Nanobody substitutions against a YCII-related protein

The target is a YCII-related domain-containing protein from a Chloroflexota bacterium, and the sequence may cover just one domain of it.

Target sequence: MTTASDPVEAETNQYIYHFAPVRDGFDPESMTPQEVAAAEHHYAYLKAATERGQVLLAGRSLDGDGPALVIIEAESADAARGFMENDPFVAEGVMRASLHPFRAALVRAAD

Starting nanobody sequence: DVQLQASGGGSVQAGGSLRLSCVASQNISRFISMGWYRQVPGSQRERVALITKKGTDYAGSVEGRFTISRDNAKNSIYLQMNNLKPEDSAVYYCRAFSDGEYWGQGTQVTVSS

Predicted starting complex, target first:
Amino acid sequence: MTTASDPVEAETNQYIYHFAPVRDGFDPESMTPQEVAAAEHHYAYLKAATERGQVLLAGRSLDGDGPALVIIEAESADAARGFMENDPFVAEGVMRASLHPFRAALVRAAD
Amino acid sequence: DVQLQASGGGSVQAGGSLRLSCVASQNISRFISMGWYRQVPGSQRERVALITKKGTDYAGSVEGRFTISRDNAKNSIYLQMNNLKPEDSAVYYCRAFSDGEYWGQGTQVTVSS
Repeated sequence: MTTASDPVEAETNQYIYHFAPVRDGFDPESMTPQEVAAAEHHYAYLKAATERGQVLLAGRSLDGDGPALVIIEAESADAARGFMENDPFVAEGVMRASLHPFRAALVRAAD
Repeated sequence: DVQLQASGGGSVQAGGSLRLSCVASQNISRFISMGWYRQVPGSQRERVALITKKGTDYAGSVEGRFTISRDNAKNSIYLQMNNLKPEDSAVYYCRAFSDGEYWGQGTQVTVSS
């Protein structure tokens, strides 16, 4: 069902990216000092982006098996890829990341 | 909620020593890193020393003179500062990091010629 105010183009302004470690022995509970430095830069990067509304959610699974992910708004896939590539976890070589267009189908209301 | 209380600052002559302490309000084994940072007015905070479960790291300007250590039983980290120089004068801050960051209040270190 489509209305004049509801075009059916793609076209999402939301993207998700998720991480996989570069180093085979990576352990988020026991990182090297270099990995910790990247994690600290990554936290600051995402915190600033969250404060300006560009990051909608960033988080990680706590059980060692599940994903770590970032959901962002961006004006294009190219802009989203730039944001992901500038993430210090990626830029400093600790993590690889994969980017996908995303749609937050349901979000709970704020209390 | 994590609170960090830094202490041990003061005035000392060049060549002297000071030991900074930082006490956390909870078990420090939960943090992936803790460390000491310092700041002079008008500058960004700079990392001085970092301790993780896999090791320590130091700024080049303090290597060989400063030692970071951890005592899990006291929920504390320390910074032993030896052979202090006037350029080490700054406000020193304790930091803990996990999925977020936590900062202590600063403690002033003043090294006179």

The site comprises the target's loop residues Arg23 and Pro28 through Thr32, helical residues Pro33, Val36, Ala39, Glu40 and Tyr43, and Arg60 on a strand.

Every structure and binding outcome here comes from prediction, not measurement. Each variant is made from and compared with the incumbent, the best design so far, and substitutions are always in the nanobody. Numbering is sequential along each chain and follows no antibody scheme.

Q: Where does the Asp99Ser variant stand relative to the incumbent?

A: Behind it in predicted binding. Asp99, in CDR3, forms a salt bridge with target Arg60, which neutral serine cannot do. The variant has no reliable pose, but the missing charge is a plausible cause.

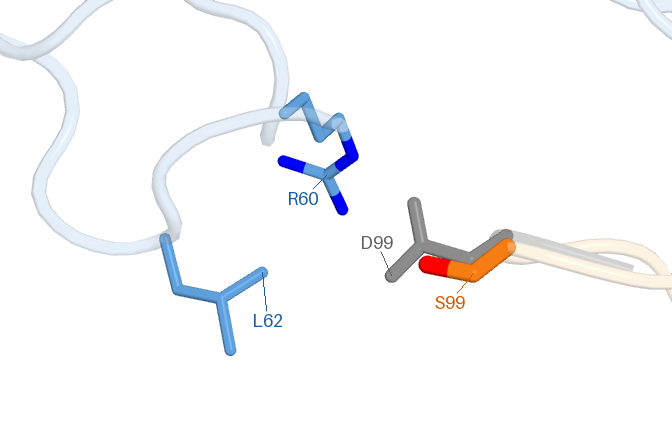
Asp99Ser near target Arg60 and Leu62, with the old side chain gray, the new one orange and target residues blue. Here and below, any dashes link polar atoms that lie close in one sampled model; the description keeps to bonds found in a majority of the models.

Q: Do Ile32Leu and Gly100Thr disrupt association with the target?

A: No, predicted association is about the same, and the incumbent stays. In CDR1, leucine rests on target Met31 as isoleucine does. In CDR3, Gly100 grazes target Tyr43, whereas threonine packs against it and hydrogen-bonds to it. Nanobody Lys54 trades its packing on target Met31 for a hydrogen bond to target Ser30's backbone. Added contacts need not bring a gain.

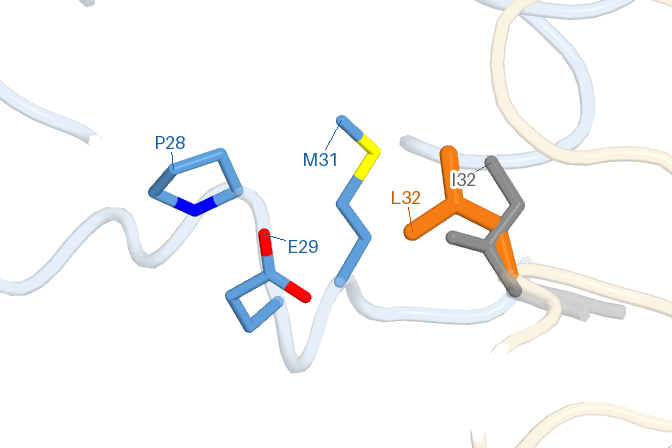
Ile32Leu beside target Pro28, Glu29 and Met31.

Q: What is the binding outcome of Phe97Asn with Glu101Lys?

A: A large predicted reduction. In CDR3, Phe97 lies against target Ala39, Glu40 and Tyr43, and Glu101 against that same tyrosine. Losing the broad ring, reversing the charge, or both could explain why no dependable pose emerges.

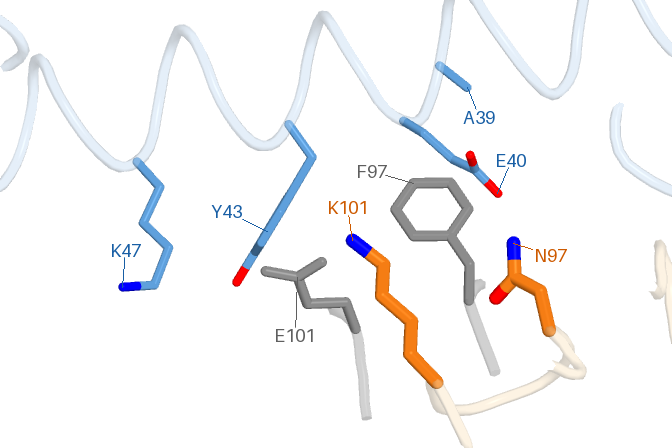
Phe97Asn and Glu101Lys with target Ala39, Glu40, Tyr43 and Lys47.

Q: Is Leu50Ile likely to harm binding?

A: No, it is predicted to be neutral, and it is not kept. Leu50, in CDR2, only brushes target Pro33, Val36 and Glu40, and isoleucine makes no lasting contact. Swapping similar hydrophobic side chains here seems to cost little.

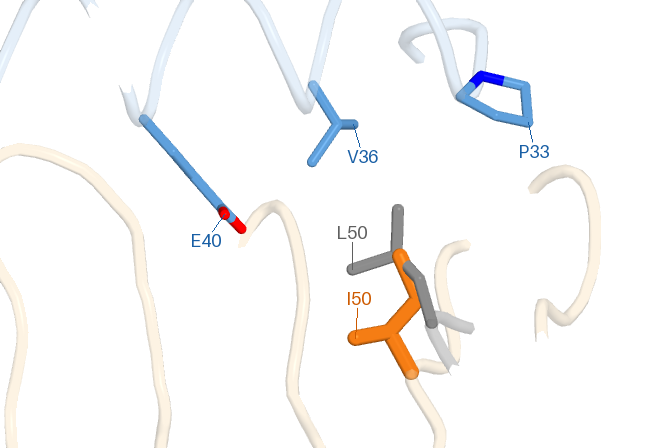
Leu50Ile near target Pro33, Val36 and Glu40.

Q: How does the variant with Lys54Tyr and Phe97Tyr compare with the incumbent?

A: Its predicted binding falls behind. Lys54, in CDR2, lies along target Ser30, Met31 and Thr32, near the like charge of target Arg23. Tyrosine removes that charge but adds bulk, while at 97 it adds a hydroxyl to a packed ring. The pose is uncertain, and either change could be responsible.

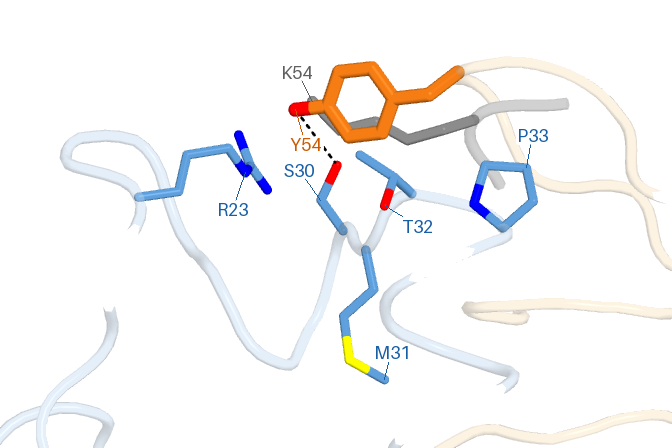
Lys54Tyr beside target Arg23 and Ser30 through Pro33.

Q: Does Gly55Val disrupt association?

A: No, association is essentially unaffected in the model, and the incumbent stays. Valine turns a glancing CDR2 contact with target Pro33 into packing, and nanobody Lys54 no longer sits close to target Arg23. However, nanobody Thr52 leaves target Val36, and nanobody Lys53 loses its hydrogen bond to target Glu29's backbone. The gains and losses may cancel.

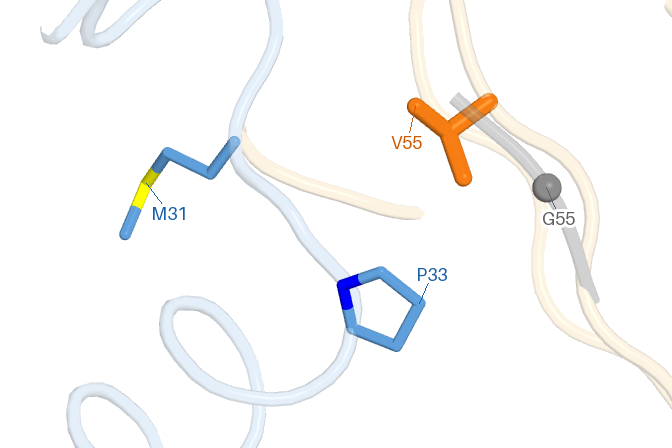
Gly55Val with target Met31 and Pro33.

Q: What do Ile32Gln and Ser33Lys do to binding?

A: They sharply reduce predicted binding, leaving no trustworthy pose. In CDR1, Ile32 packs on target Met31, while Ser33 sits against target Val36 and hydrogen-bonds to target Glu40. Glutamine may be too polar for the methionine, or lysine too long for the serine's space.

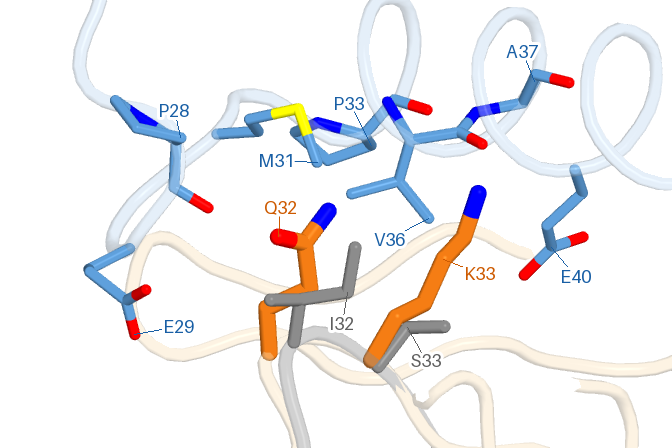
Ile32Gln and Ser33Lys laid onto the earlier design's pose, near target Met31, Val36 and Glu40.

Q: Are Asp57Lys and Asp99Asn likely to be harmful?

A: Yes, harm is predicted, and the pose is unresolved. Asp57, in CDR2, has only a faint contact with target Pro33. Asparagine keeps Asp99's shape but lacks the charge that pairs with target Arg60. That loss is a natural suspect, though the charge reversal at 57 may contribute.

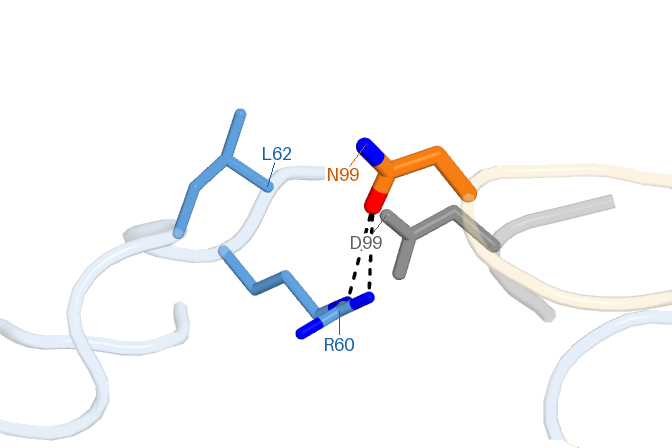
Asp99Asn near target Arg60 and Leu62.

Q: Where does Asp99Asn with Glu101Ile stand?

A: Behind the incumbent in predicted binding, with no reliable pose. The charge facing target Arg60 is again absent. Any benefit from offering target Tyr43 a hydrophobic partner in place of Glu101 fails to compensate.

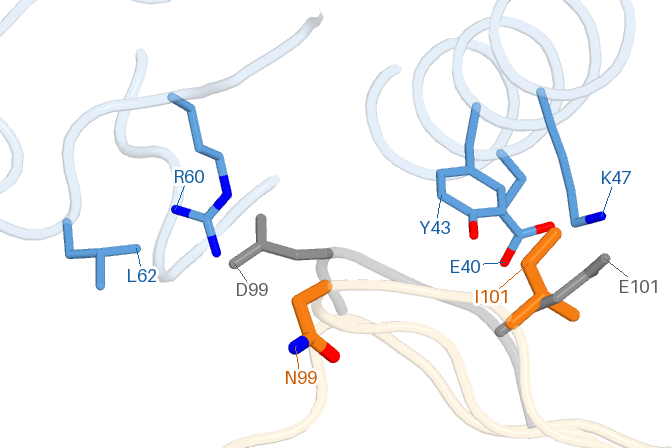
Glu101Ile and Asp99Asn with target Glu40, Tyr43 and Arg60.

Q: Do Ile32Phe and Lys54Leu disrupt association?

A: No, predicted association is promoted, and this variant becomes the incumbent. Phenylalanine keeps isoleucine's contact with target Met31 and also reaches target Pro28 and Arg60. Leucine preserves lysine's packing on target Ser30, Met31 and Thr32 without placing a positive charge near target Arg23. Both changes make chemical sense, but their contributions cannot be separated.

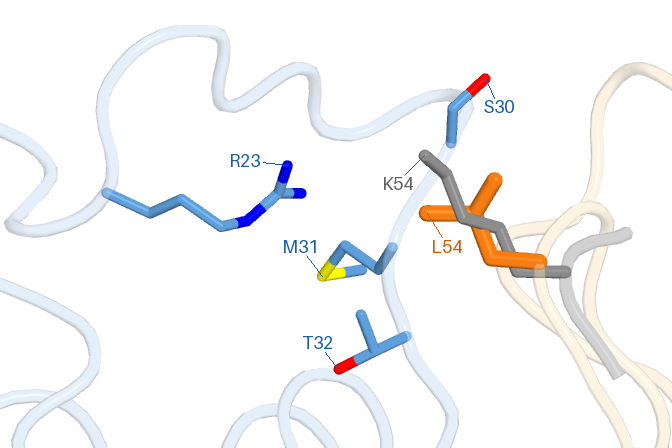
Lys54Leu beside target Arg23, Ser30, Met31 and Thr32.

Q: What is the binding outcome of Leu50Lys?

A: A steep predicted reduction, with no convincing pose. In this incumbent, Leu50 packs on target Pro33. Since isoleucine is tolerated in the starting design, the likely problem is a long, charged side chain against a nonpolar surface.

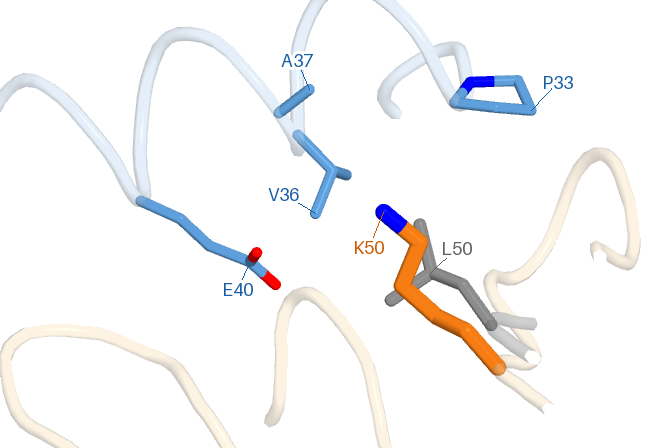
Leu50Lys near target Pro33, Val36, Ala37 and Glu40.

Q: Are Phe32Tyr and Phe97Arg likely to harm binding?

A: Yes, severe harm is predicted, and the pose is uncertain. Tyrosine adds a hydroxyl to the ring that meets target Pro28, Met31 and Arg60. Arginine replaces the ring lying on target Ala39, Glu40 and Tyr43. It could in principle pair with that glutamate, but may fit the surface poorly. Neither substitution is isolated.

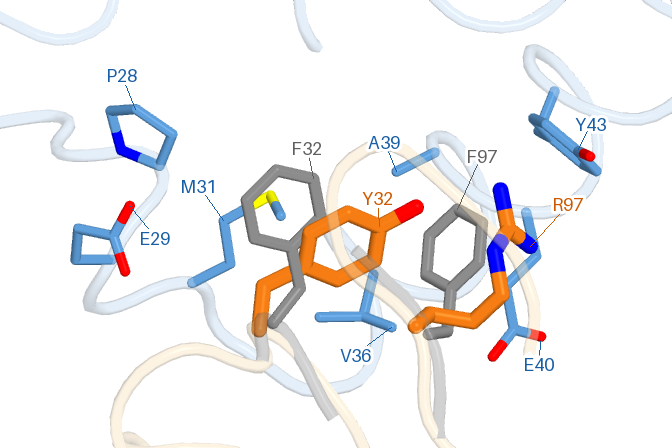
Phe32Tyr and Phe97Arg laid onto the earlier design's pose, near target Pro28, Met31, Ala39, Glu40 and Tyr43.

Q: How does Ser29Arg with Gly55Glu compare with the incumbent?

A: It trails in predicted binding. In CDR1, arginine only grazes target Glu29, just as serine does. Glutamate at 55 packs on target Pro33, but nanobody Leu54 loses target Met31 and Thr32, and framework Arg47 loses its salt bridge to target Glu40. Those losses probably outweigh the new contact.

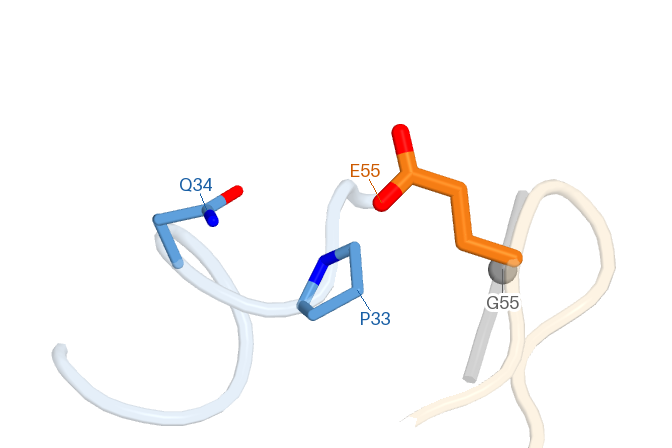
Gly55Glu beside target Pro33 and Gln34.

Q: Does Glu101Lys alone disrupt association?

A: Yes, association is disrupted in the model. Glu101 packs on target Tyr43, whereas lysine finds no stable partner. The salt bridge from nanobody Arg47 to target Glu40 also disappears, so the damage may extend beyond the substituted position.

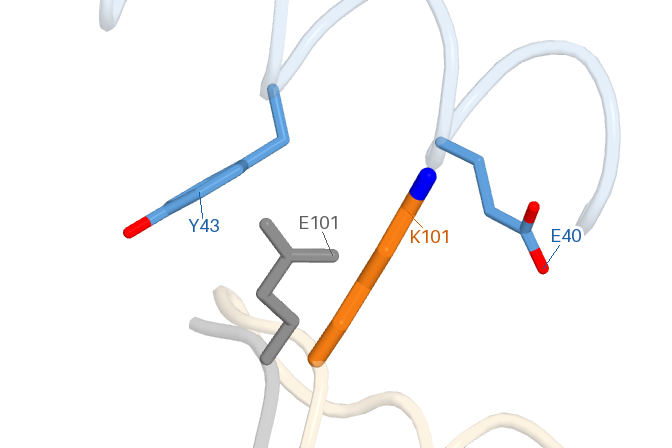
Glu101Lys near target Glu40 and Tyr43.

Q: What is the outcome of Asp99Ser in the present incumbent?

A: A predicted reduction. Aspartate both packs on target Arg60 and forms a salt bridge with it, while serine offers only a hydrogen bond. A neutral partner appears to be an inadequate replacement for the charge pair.

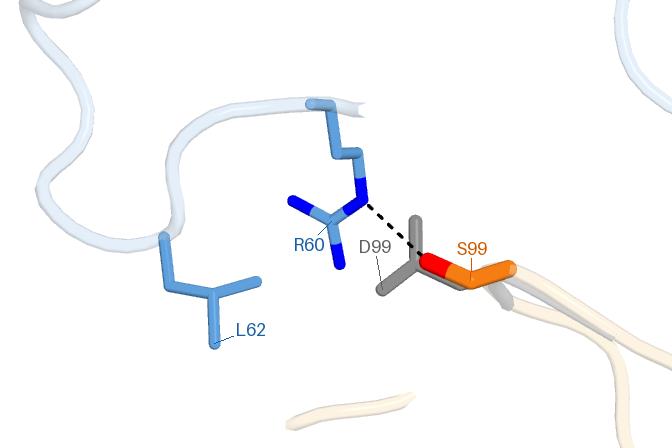
Asp99Ser with target Arg60 and Leu62.

Q: Are Phe32Met and Arg95Gly likely to be harmful?

A: No, they are predicted to be beneficial together, and both are carried forward. Methionine keeps the packing on target Met31 but gives up target Pro28 and Arg60. In CDR3, glycine abandons Arg95's packing and salt bridge with target Glu40. These contacts do not explain the gain, and neither substitution can be credited alone.

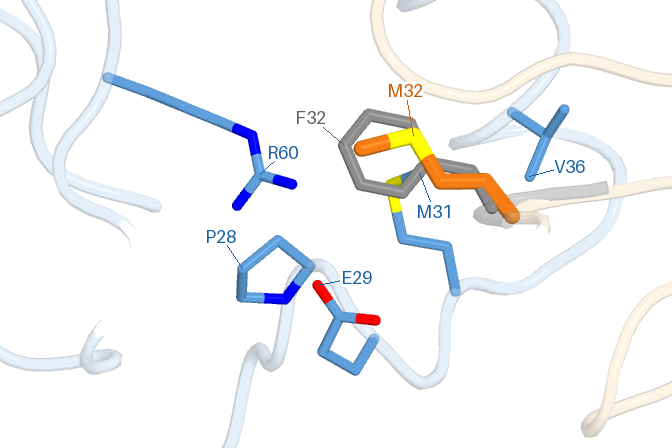
Phe32Met near target Pro28, Met31 and Arg60.

Q: Where does the Glu101Tyr variant stand?

A: Ahead in predicted binding, making it the new incumbent. Glu101 by now only skims target Tyr43. Tyrosine packs against target Tyr43 and Glu40 and hydrogen-bonds to the latter, while nanobody Met32 gains contact with target Pro28. A ring bearing a hydrogen-bond donor seems well matched to this aromatic and acidic patch.

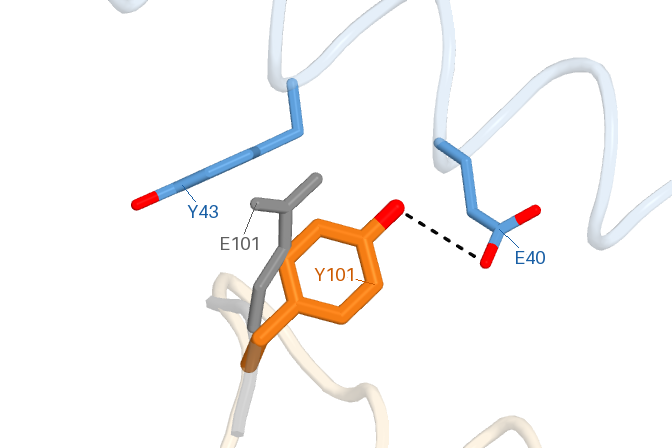
Glu101Tyr beside target Glu40 and Tyr43.

Q: Does Phe97Ala disrupt association?

A: Yes, predicted association is badly disrupted, and no credible pose remains. A methyl group cannot cover target Ala39, Glu40 and Tyr43 as the ring does. This single substitution is the clearest evidence that Phe97 anchors the interface.

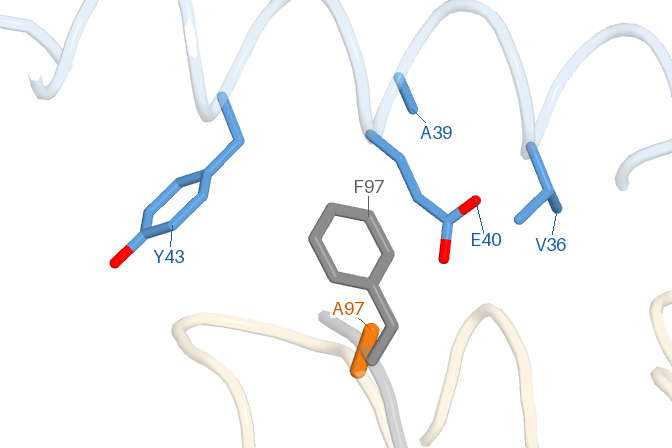
Phe97Ala laid onto the earlier design's pose, near target Val36, Ala39, Glu40 and Tyr43.

Q: What is the binding outcome of Asp57Glu with Gly100Phe?

A: A large predicted reduction. Position 57 still only brushes target Pro33, and now target Gln34 too, while phenylalanine at 100 grazes target Tyr43 as glycine does. The contacts leave the drop unexplained.

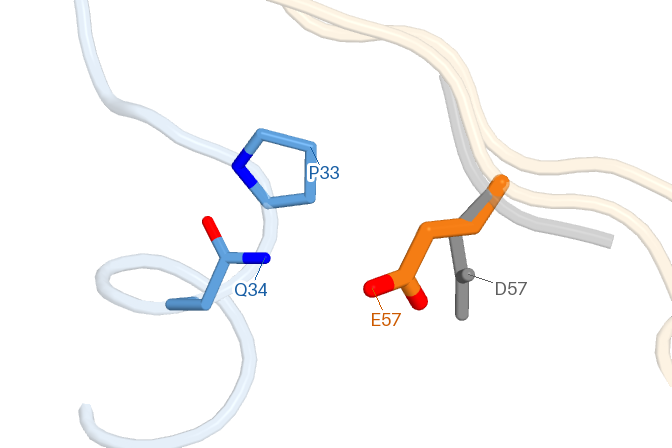
Asp57Glu near target Pro33 and Gln34.

The best design overall is the Glu101Tyr variant, which differs from the start by Ile32Met, Lys54Leu, Arg95Gly and Glu101Tyr. Its predicted binding is far better than the starting nanobody's, and its modelled interface is confident.

Final sequence: DVQLQASGGGSVQAGGSLRLSCVASQNISRFMSMGWYRQVPGSQRERVALITKLGTDYAGSVEGRFTISRDNAKNSIYLQMNNLKPEDSAVYYCGAFSDGYYWGQGTQVTVSS

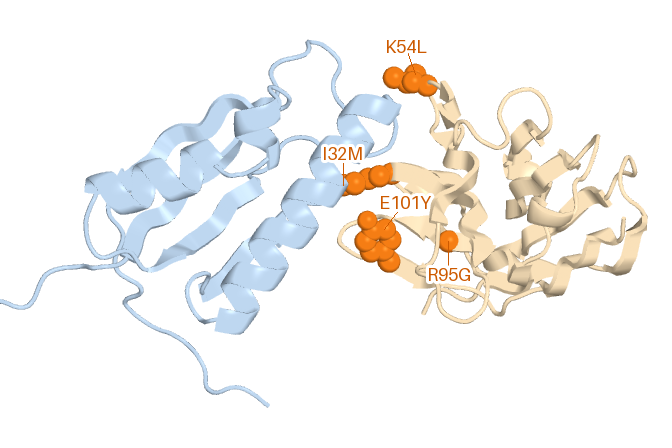
The final complex, with the target pale blue, the nanobody pale orange and side chains that differ from the start as orange spheres.

For this target, the predictions favor a CDR3 with phenylalanine at 97 against target Ala39, Glu40 and Tyr43, a negative charge at 99 for target Arg60, and tyrosine at 101 to pack on the helix and hydrogen-bond to target Glu40. Framework Arg47 keeps its salt bridge to that glutamate, while the one from Arg95 appears dispensable, at least alongside Met32.

Around the target's loop and the start of its helix, the predictions favor nonpolar partners: nanobody Met32 on target Pro28 and Met31, Leu54 along target Ser30 through Thr32, and Leu50 on target Pro33. The nanobody's small Ser33 and Thr52 rest against target Val36.

The clearest changes to avoid are alanine at 97, loss of the charge at 99, and lysine at 50 or 101. Lysine at 33, polar side chains at 32, tyrosine at 54 and phenylalanine at 100 also warrant caution, though they lower predicted binding only in variants where another substitution may share the blame.